The surface that the binder covers is a largely hydrophobic patch, built from helices and β-strands and bordered by a few acidic side chains, on a cyclic nucleotide-binding domain-containing protein from flowering plants (Mesangiospermae). The binder is a three-helix minibinder of 75 residues. All structures and effects on binding described here are computed, not measured.

The target sequence is: MDEHLLYEICDRLKQVLYTKNSFVIGEGDPVDDILFIVRGKLLTTTKADLSDFMNYDYLKAGDFCGQELLTWALVPHSSSNRPISTRTVQALSEVVAFALTADDLKSIASNSQFRMNLISFAEDR

The starting binder sequence is: MRERRPLLKRLLKVVDEAVKNDDESSIDAIYEGLSALFDALGYRLDPALTYSLAKFLFYIYRDRRRRRRRRRRSR

Computed backbone of the complex, before any changes:
């Protein structure tokens, strides 16, 4: 991991706010951001693939979501649509988070060290 | 300048060990390493944000390790 990578992540994070009961993303929606949760609580409902059971989980301060963008950023499809979420995320309280957009992630992924980490992640699928 | 590189190498070692042990308590150690690196870079981030990034690093590398273990069992 290169220190320039950490600079780029930190410089591109944008604070976002969600009101109680609002939806961050719904199943079937395009994933536009990785969200790093700073405050609040969210409910994640996964209508898992055919091999898994339905799962419910909570996100809280210190958690993140939107990891589908990691594999998307590695595929050469700059003109392709965003990945589609297989989960619904709903704020259960006011939520403070920081967003890293898909466009920013793709820009950051041009860094060779970060790209190698993402490639390793994708190859292990 | 060079003070940052030793911190980065230490952070990467901590992540690798945490993942090898599959030990969620090691996220705290990743957090401490990441926090020290951010301090050296001049960032003043909310501790919860730094922890979220530490957890992000842990799960990416853990998921990679779990997928490799599945591939070894599946022939």
């Amino acid at each position: 991991m290169d220190e320039h990578l950490l600079y780029e992540i930190c410089d591109r994070l944008k604070q976002v706010l969600y009101t109680k009961n609002s939806f961050v993303i719904g199943e079937g929606d395009p994933v536009d951001d990785i969200l790093f949760i700073v405050r609040g609580k969210l409910l994640t409902t996964t209508k898992a693939d055919l091999s898994d059971f339905m799962n419910y989980d909570y996100l809280k301060a210190g958690d993140f979501c939107g990891q589908e963008l990691l594999t998307w950023a590695l595929v050469p499809h700059s003109s392709s649509n965003r990945p589609i979420s297989t989960r619904t995320v709903q704020a259960l309280s006011e939520v403070v988070a920081f967003a890293l957009t898909a466009d920013d992630l793709k820009s950051i992924a041009s860094n060779s060290q970060f790209r190698m980490n993402l490639i390793s992640f994708a190859e292990d699928r | 300048m060079r003070e940052r590189r030793p911190l980065l190498k230490r952070l990467l070692k901590v992540v690798d060990e945490a993942v090898k042990n599959d030990d969620e308590s090691s996220i705290d150690a990743i957090y401490e390493g990441l926090s020290a690196l951010f301090d050296a870079l001049g960032y003043r981030l909310d501790p919860a944000l730094t922890y979220s990034l530490a957890k992000f690093l842990f799960y990416i590398y853990r998921d990679r390790r779990r997928r490799r273990r599945r591939r070894r069992r599946s022939r």

In the starting model, the binder's first two helices lie against the target's N-terminal segment, while its third crosses the strands carrying target Phe36 and Phe64. Each mutant is made from the best design so far and compared with it.

The predicted interaction between the target and the Leu53Tyr mutant suffers. Leu53, in the binder's third helix, rests on target Phe36, whereas the tyrosine mutant cannot be placed on the target with any certainty. A larger, hydroxyl-bearing ring may fit poorly in this nonpolar spot, and the leucine stays.

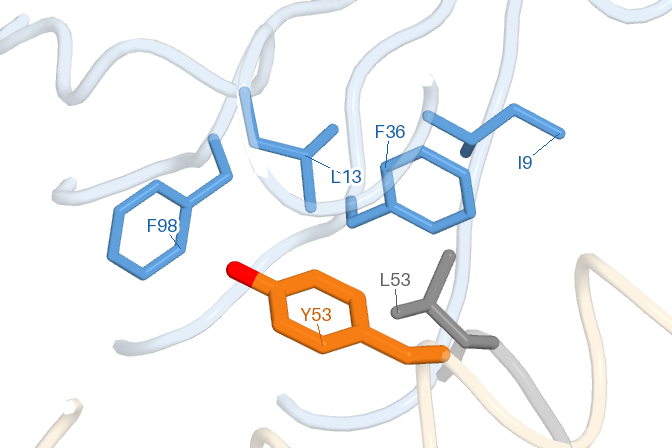
Leu53Tyr beside target Leu13, Phe36 and Phe98, with the old side chain in gray, the new one in orange and target residues in blue. Throughout, dashed lines are the polar contacts of just the one model drawn; the description keeps to bonds found in a majority of the models.

The binder bearing Leu57Phe is expected to stick to the target about as well as the starting design. One turn along the same helix, Leu57 has no lasting partner. Phenylalanine reaches target Leu6, but binder Leu34 loses its contact with that residue, so the exchange may simply cancel out. It is not retained.

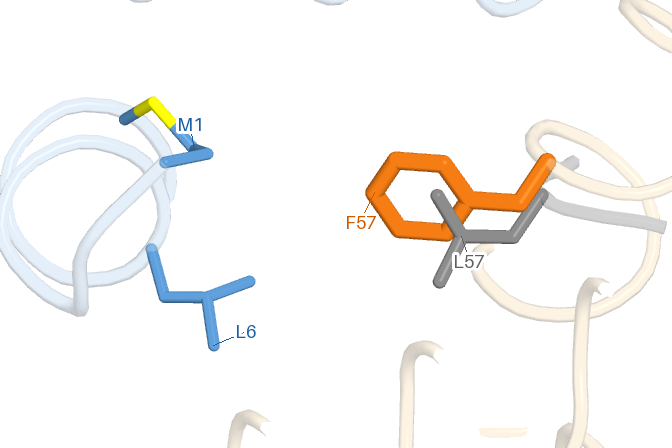
Leu57Phe with target Met1 and Leu6.

After Arg68Gln, the binder is predicted to bind much as before. Neither side chain engages the target from this position late in the third helix, which suggests that the charge matters little here. The starting design remains in place.

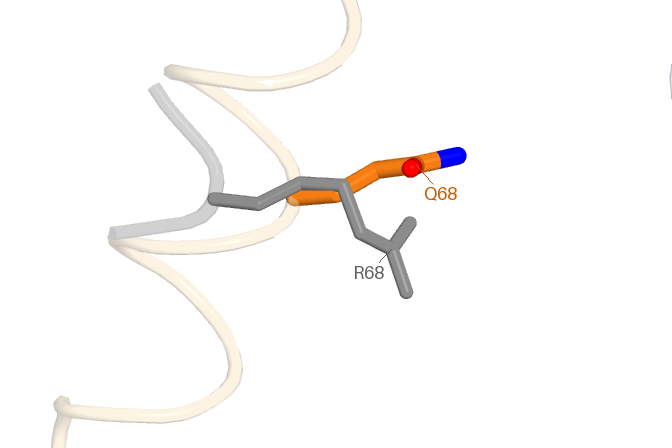
Arg68Gln, with the old binder overlaid on the new pose and no target residue near enough to draw.

Tyr43Asn/Ala48Val renders the binder neither more nor less potent at binding in the prediction. Tyr43, in the loop before the third helix, lies against target Tyr7 and Cys10 and hydrogen-bonds to Asp11; the shorter asparagine keeps only Tyr7. Valine at 48 adds target Ala61 to the existing Val38 contact, and binder Leu45 now meets target Cys10. Gains and losses plausibly balance, and the pair is set aside.

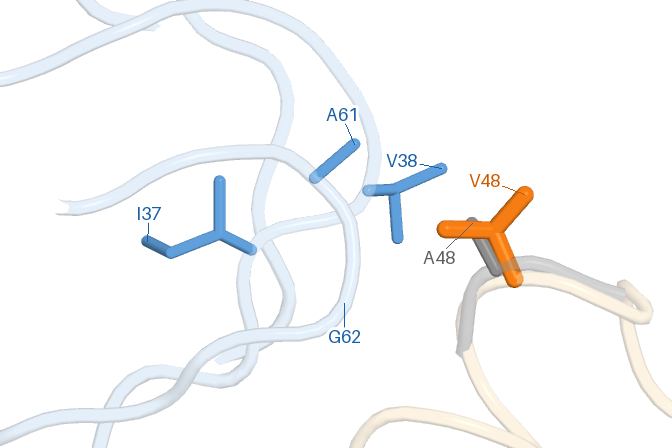
Ala48Val with target Ile37, Val38, Ala61 and Gly62.

With Arg4His/Ser52Ala, computed binding comes out stronger than for the starting design. In the first helix, histidine trades the arginine's hydrogen bond to target Tyr7 for contact with Glu3. In the third, alanine stays against target Phe36 and Gly62, and a backbone-to-backbone hydrogen bond with Gly62 takes the place of the serine's bond to the target Asp63 backbone. Binder Arg64 also reaches target Ile119. A small nonpolar residue may let the helix sit snugly on the strand, although the two replacements cannot be credited separately. Both are carried forward.

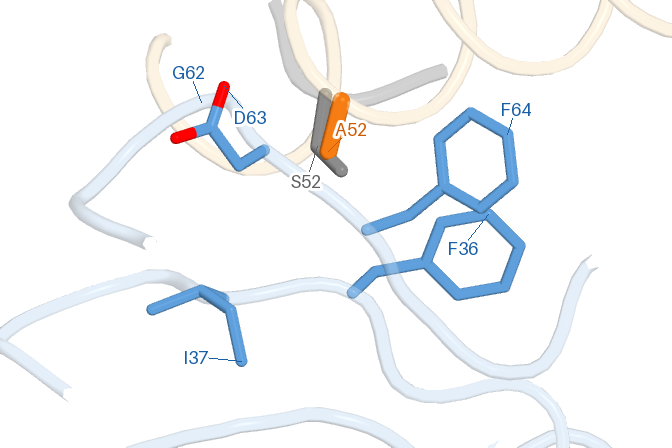
Ser52Ala with target Phe36, Gly62, Asp63 and Phe64.

The His4Gln/Tyr59Phe mutant brings no predicted gain or loss in binding. Glutamine only grazes target Glu3, which binder Leu41 also ceases to touch. In the third helix, phenylalanine keeps the tyrosine's contact with target Phe64 and extends to Gln67 and Leu70. The hydroxyl appears dispensable, but neither replacement is adopted.

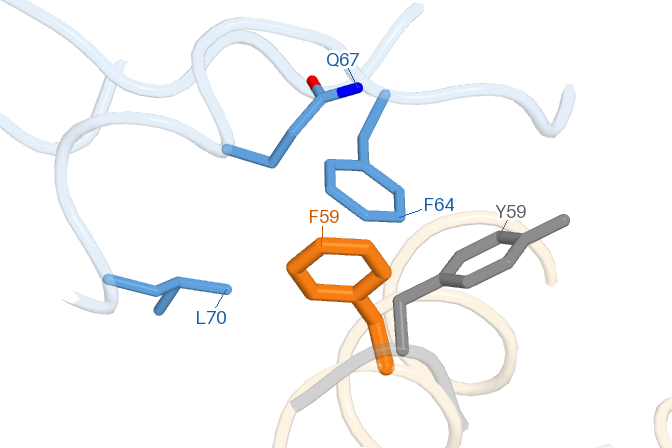
Tyr59Phe with target Phe64, Gln67 and Leu70.

The modelled interaction between the target and the Arg65Lys mutant is essentially unaffected. This third-helix replacement conserves the charge, and neither residue holds a steady contact. Neighbouring Arg64 leaves target Ile119 at no evident cost, and Arg65 stays.

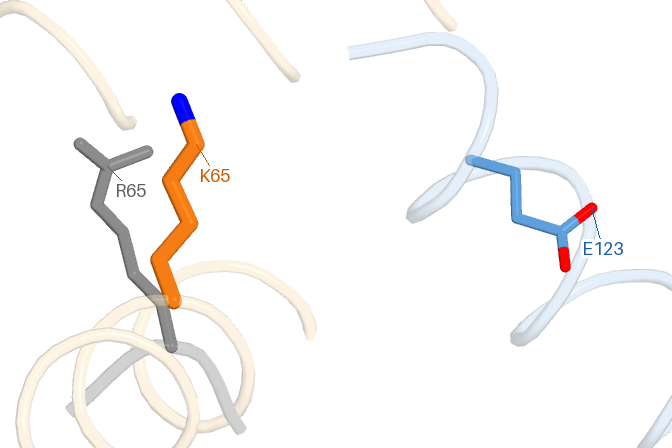
Arg65Lys with target Glu123.

The binder bearing Leu41Met/Arg67Leu is predicted to stick to the target far better than the best design so far. Leu41, in the second helix, touches target Glu3, and the longer, flexible methionine also reaches Leu6 and Tyr7. In the third helix, an arginine that only brushes target Thr71 gives way to a leucine lying against Leu74. Binder Ile60 also gains target Leu74, binder Phe56 exchanges target Ile34 for Leu105, and binder Asp63 forms a hydrogen bond to target Thr71. Fuller burial of nonpolar surface is a reasonable explanation, though each replacement's share is unknown. Both are kept.

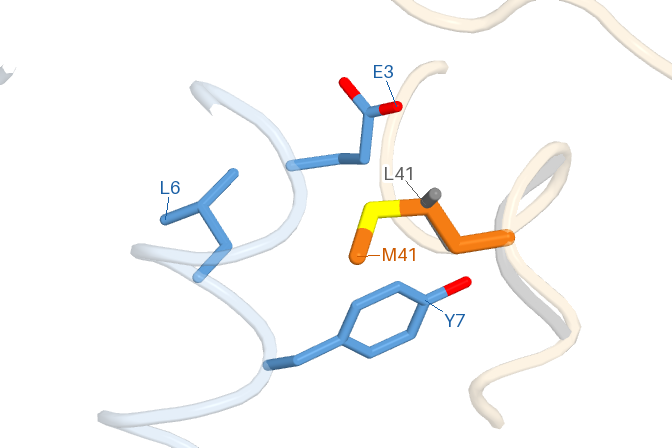
Leu41Met with target Glu3, Leu6 and Tyr7.

After Lys20Leu/Arg64Lys, the binder is expected to bind more loosely. Position 20, in the first helix, is out of contact either way. Arg64 now lies along target Leu74 and Leu118, whereas lysine meets Ile119 instead, and the bond from binder Asp63 to target Thr71 disappears. Arginine's longer side chain may cover these leucines better, but an indirect effect of Leu20 is not excluded. The pair is discarded.

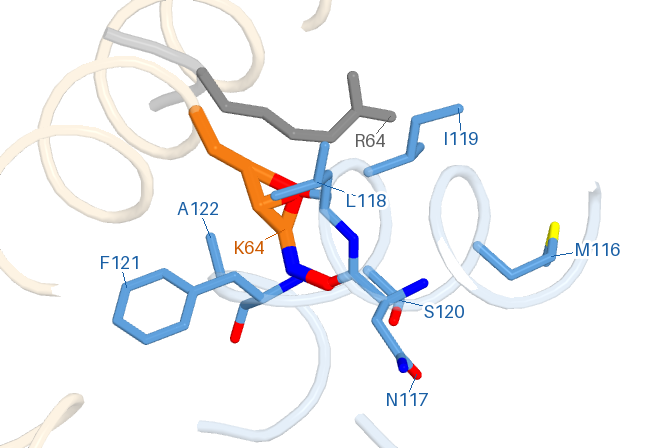
Arg64Lys with target Leu118, Ile119 and Phe121.

Leu34Met leaves the binder's predicted potency about unchanged and is not taken up. Leucine touches target Leu6 from the second helix, while methionine finds no stable partner. The bond from binder Asp63 to target Thr71 is again lost, so neither contact seems essential.

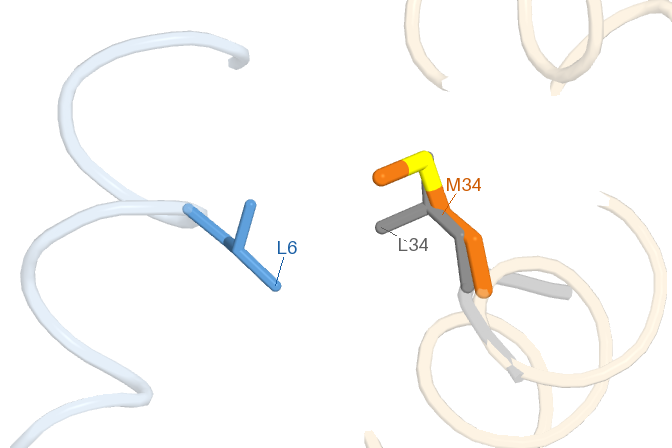
Leu34Met with target Leu6.

With Leu49Tyr, computed binding comes out far weaker than for the best design so far. Leu49, near the start of the third helix, nestles among target Leu13, Phe36 and Phe98. The mutant yields no reliable bound arrangement, probably because this hydrophobic pocket has neither room for the ring nor a partner for its hydroxyl. Leucine is retained.

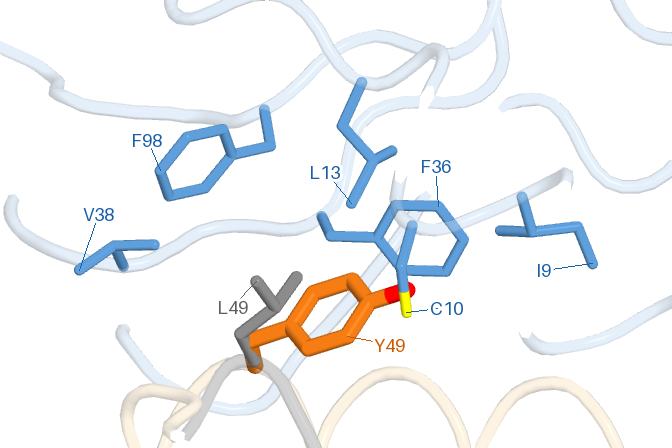
Leu49Tyr with target Leu13, Phe36, Val38 and Phe98.

The Tyr61Glu mutant is one to keep, as it is predicted to bind the target better. Tyr61 touches target Leu118 from the third helix, yet glutamate makes no persistent contact. Elsewhere, binder Leu8 gains target Phe121 and binder Phe38 loses target Leu6. These contacts do not clearly explain the gain. Removing the ring may let the target's C-terminal segment settle differently, or glutamate may stabilize an arginine-rich helix. This becomes the best design so far.

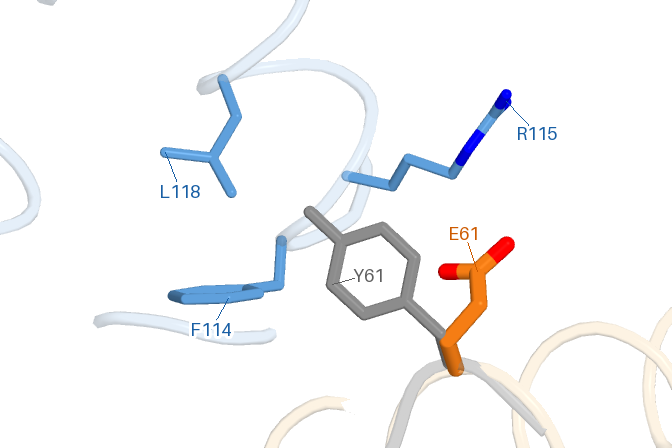
Tyr61Glu with target Phe114, Arg115 and Leu118.

The predicted interaction between the target and the Asp46Pro/Arg71Ile mutant shows no real change. Proline, in the loop, touches target Val38 as aspartate does, and position 71, in the binder's tail, remains free. Binder Leu8 and Leu12 leave target Phe121 and Leu118, while binder Leu12 and Leu57 pick up target Met1. This edge of the interface seems to allow alternative arrangements, and the mutant is passed over.

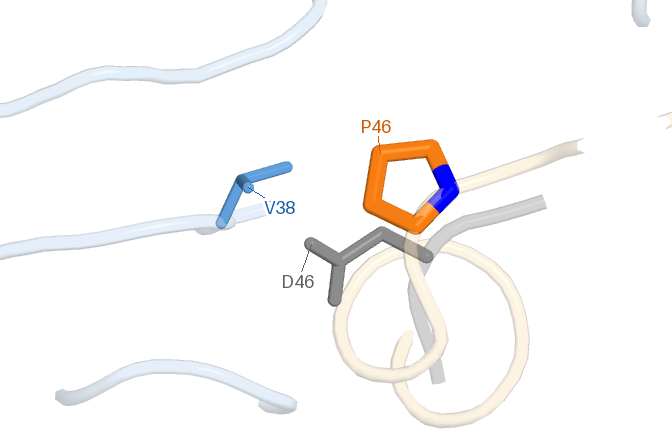
Asp46Pro with target Val38.

The binder bearing Ala48Ser is expected to stick about as well as the best design so far. Serine preserves the contacts with target Val38 and Ala61, and binder Phe38 regains target Leu6. The start of the third helix apparently accepts a small polar group, but alanine is left in place.

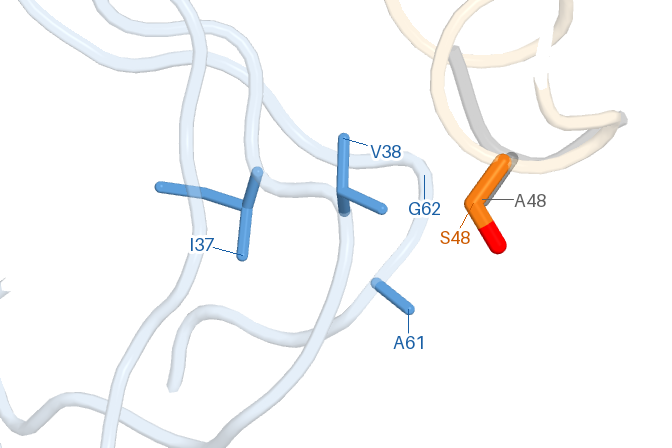
Ala48Ser with target Val38, Ala61 and Gly62.

After Leu8Phe/Arg71Ile, modelled binding is much as before. In the first helix, phenylalanine gives up the leucine's contact with target Phe121 and meets Asp2, Leu6 and Asn117, while position 71 again touches nothing steadily. The ring seems merely to swap partners, and neither replacement is kept.

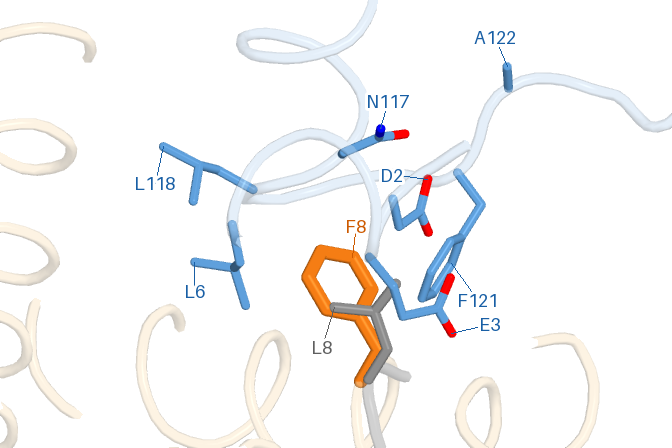
Leu8Phe with target Asp2, Leu6, Asn117 and Phe121.

Ala52Tyr renders the binder far less potent at binding in the prediction. Ala52 sits against target Phe36 and Gly62, close enough for the two backbones to hydrogen-bond, and with tyrosine no dependable complex emerges. A ring presumably forces the helix off the strand at a site that has accommodated serine and alanine. The replacement is rejected.

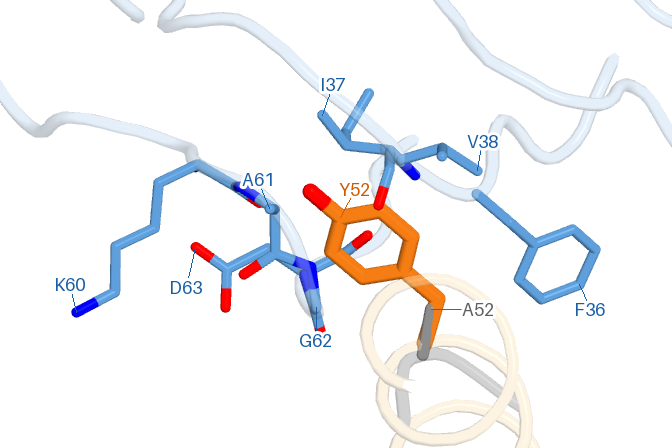
Ala52Tyr overlaid on the earlier design's pose, with target Phe36, Val38, Gly62 and Asp63.

With Leu8Phe/Glu61Pro, computed binding comes out far weaker, and the pair is dropped. Phe8 meets target Asp2, Glu3 and Leu6 instead of Phe121, which proline touches although glutamate did not. Binder Leu12, Asp63 and Leu67 lose target Leu118, Thr71 and Leu74, respectively. Since Leu8Phe is tolerated alongside Arg71Ile, proline is the likelier cause: lacking an amide hydrogen, it may bend the third helix and displace the residues beyond it.

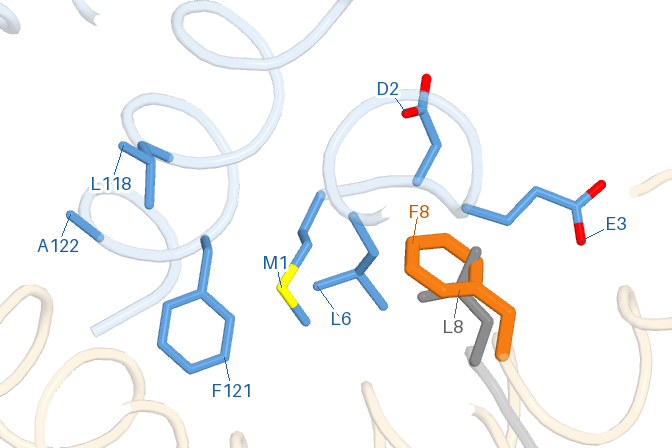
Leu8Phe with target Asp2, Glu3, Leu6 and Phe121.

The Arg64Gln/Arg65Ala mutant is one to drop, as it is predicted to bind worse. Glutamine touches target Phe114 in place of the arginine's partner, Leu74, and position 65 stays out of contact. Binder Leu8, Leu12 and Phe56 also lose target Phe121, Leu118 and Leu105. As with lysine, replacing Arg64 coincides with losing Leu74, which suggests a role for the arginine, though neither mutant isolates it.

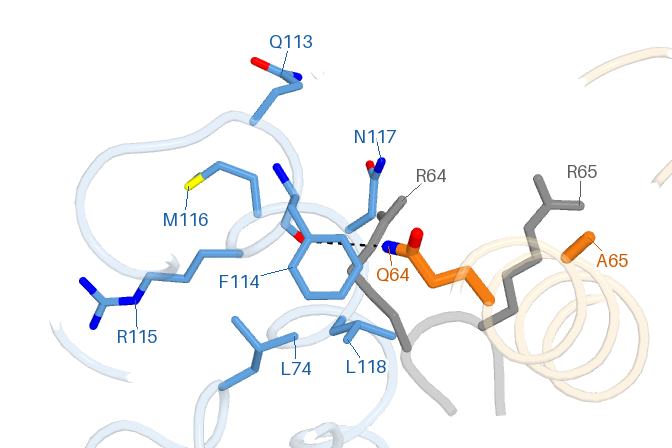
Arg64Gln/Arg65Ala with target Leu74, Phe114 and Leu118.

The predicted interaction between the target and the Leu53Phe/Lys55Leu mutant suffers severely. Leu53 lies against target Phe36, while Lys55 rests on target Phe64 and forms a salt bridge with target Asp63. The mutant has no trustworthy bound model. Crowding at 53 would agree with the tyrosine result, and leucine at 55 cannot pair with an aspartate, so either replacement or both could be responsible. Neither is kept.

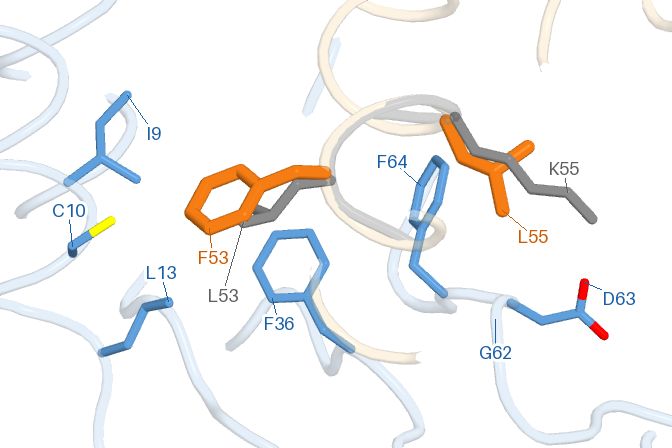
Leu53Phe/Lys55Leu overlaid on the earlier design's pose, with target Phe36, Asp63 and Phe64.

The best design overall carries Arg4His/Leu41Met/Ser52Ala/Tyr61Glu/Arg67Leu. It is predicted to bind far better than the starting design, with a confidently modelled interface, although His4 and Met41 do not hold their earlier contacts in this model.

Its sequence is: MREHRPLLKRLLKVVDEAVKNDDESSIDAIYEGLSALFDAMGYRLDPALTYALAKFLFYIERDRRRLRRRRRRSR

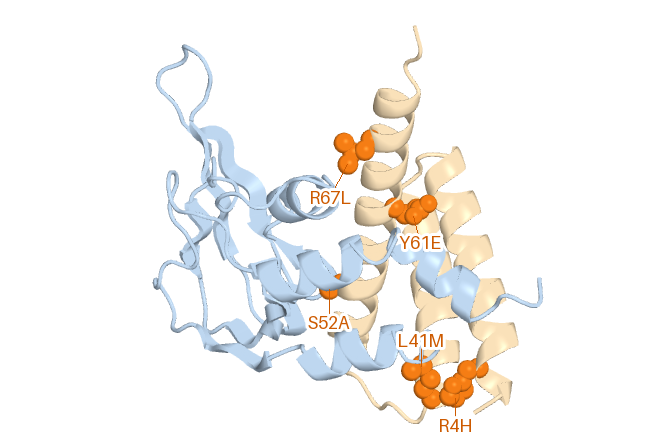
The final complex, with the target in pale blue, the binder in pale orange and side chains that differ from the start as orange spheres.

The predictions favor a binder whose unbroken third helix fits closely around target Phe36. They call for leucine at binder position 49, in the pocket of target Leu13, Phe36 and Phe98, for leucine at 53, and for a very small residue such as alanine at 52, against target Gly62. Every mutant with an aromatic ring at one of these positions fares worse. Beside this core, binder Lys55 supplies a positive charge for target Asp63, while binder Phe56 and Tyr59 lay aromatic rings on target Phe64.

Farther along, the models favor covering target Leu70 and Leu74 with binder Ile60, Leu67 and the long side chain of Arg64. At binder position 61 they prefer glutamate to tyrosine and argue against proline. Binder positions 8, 34, 46, 48, 57, 68 and 71 tolerate the replacements tried without offering a net gain, so extra contacts at the margins appear to count for less than a close, uncrowded fit along the third helix.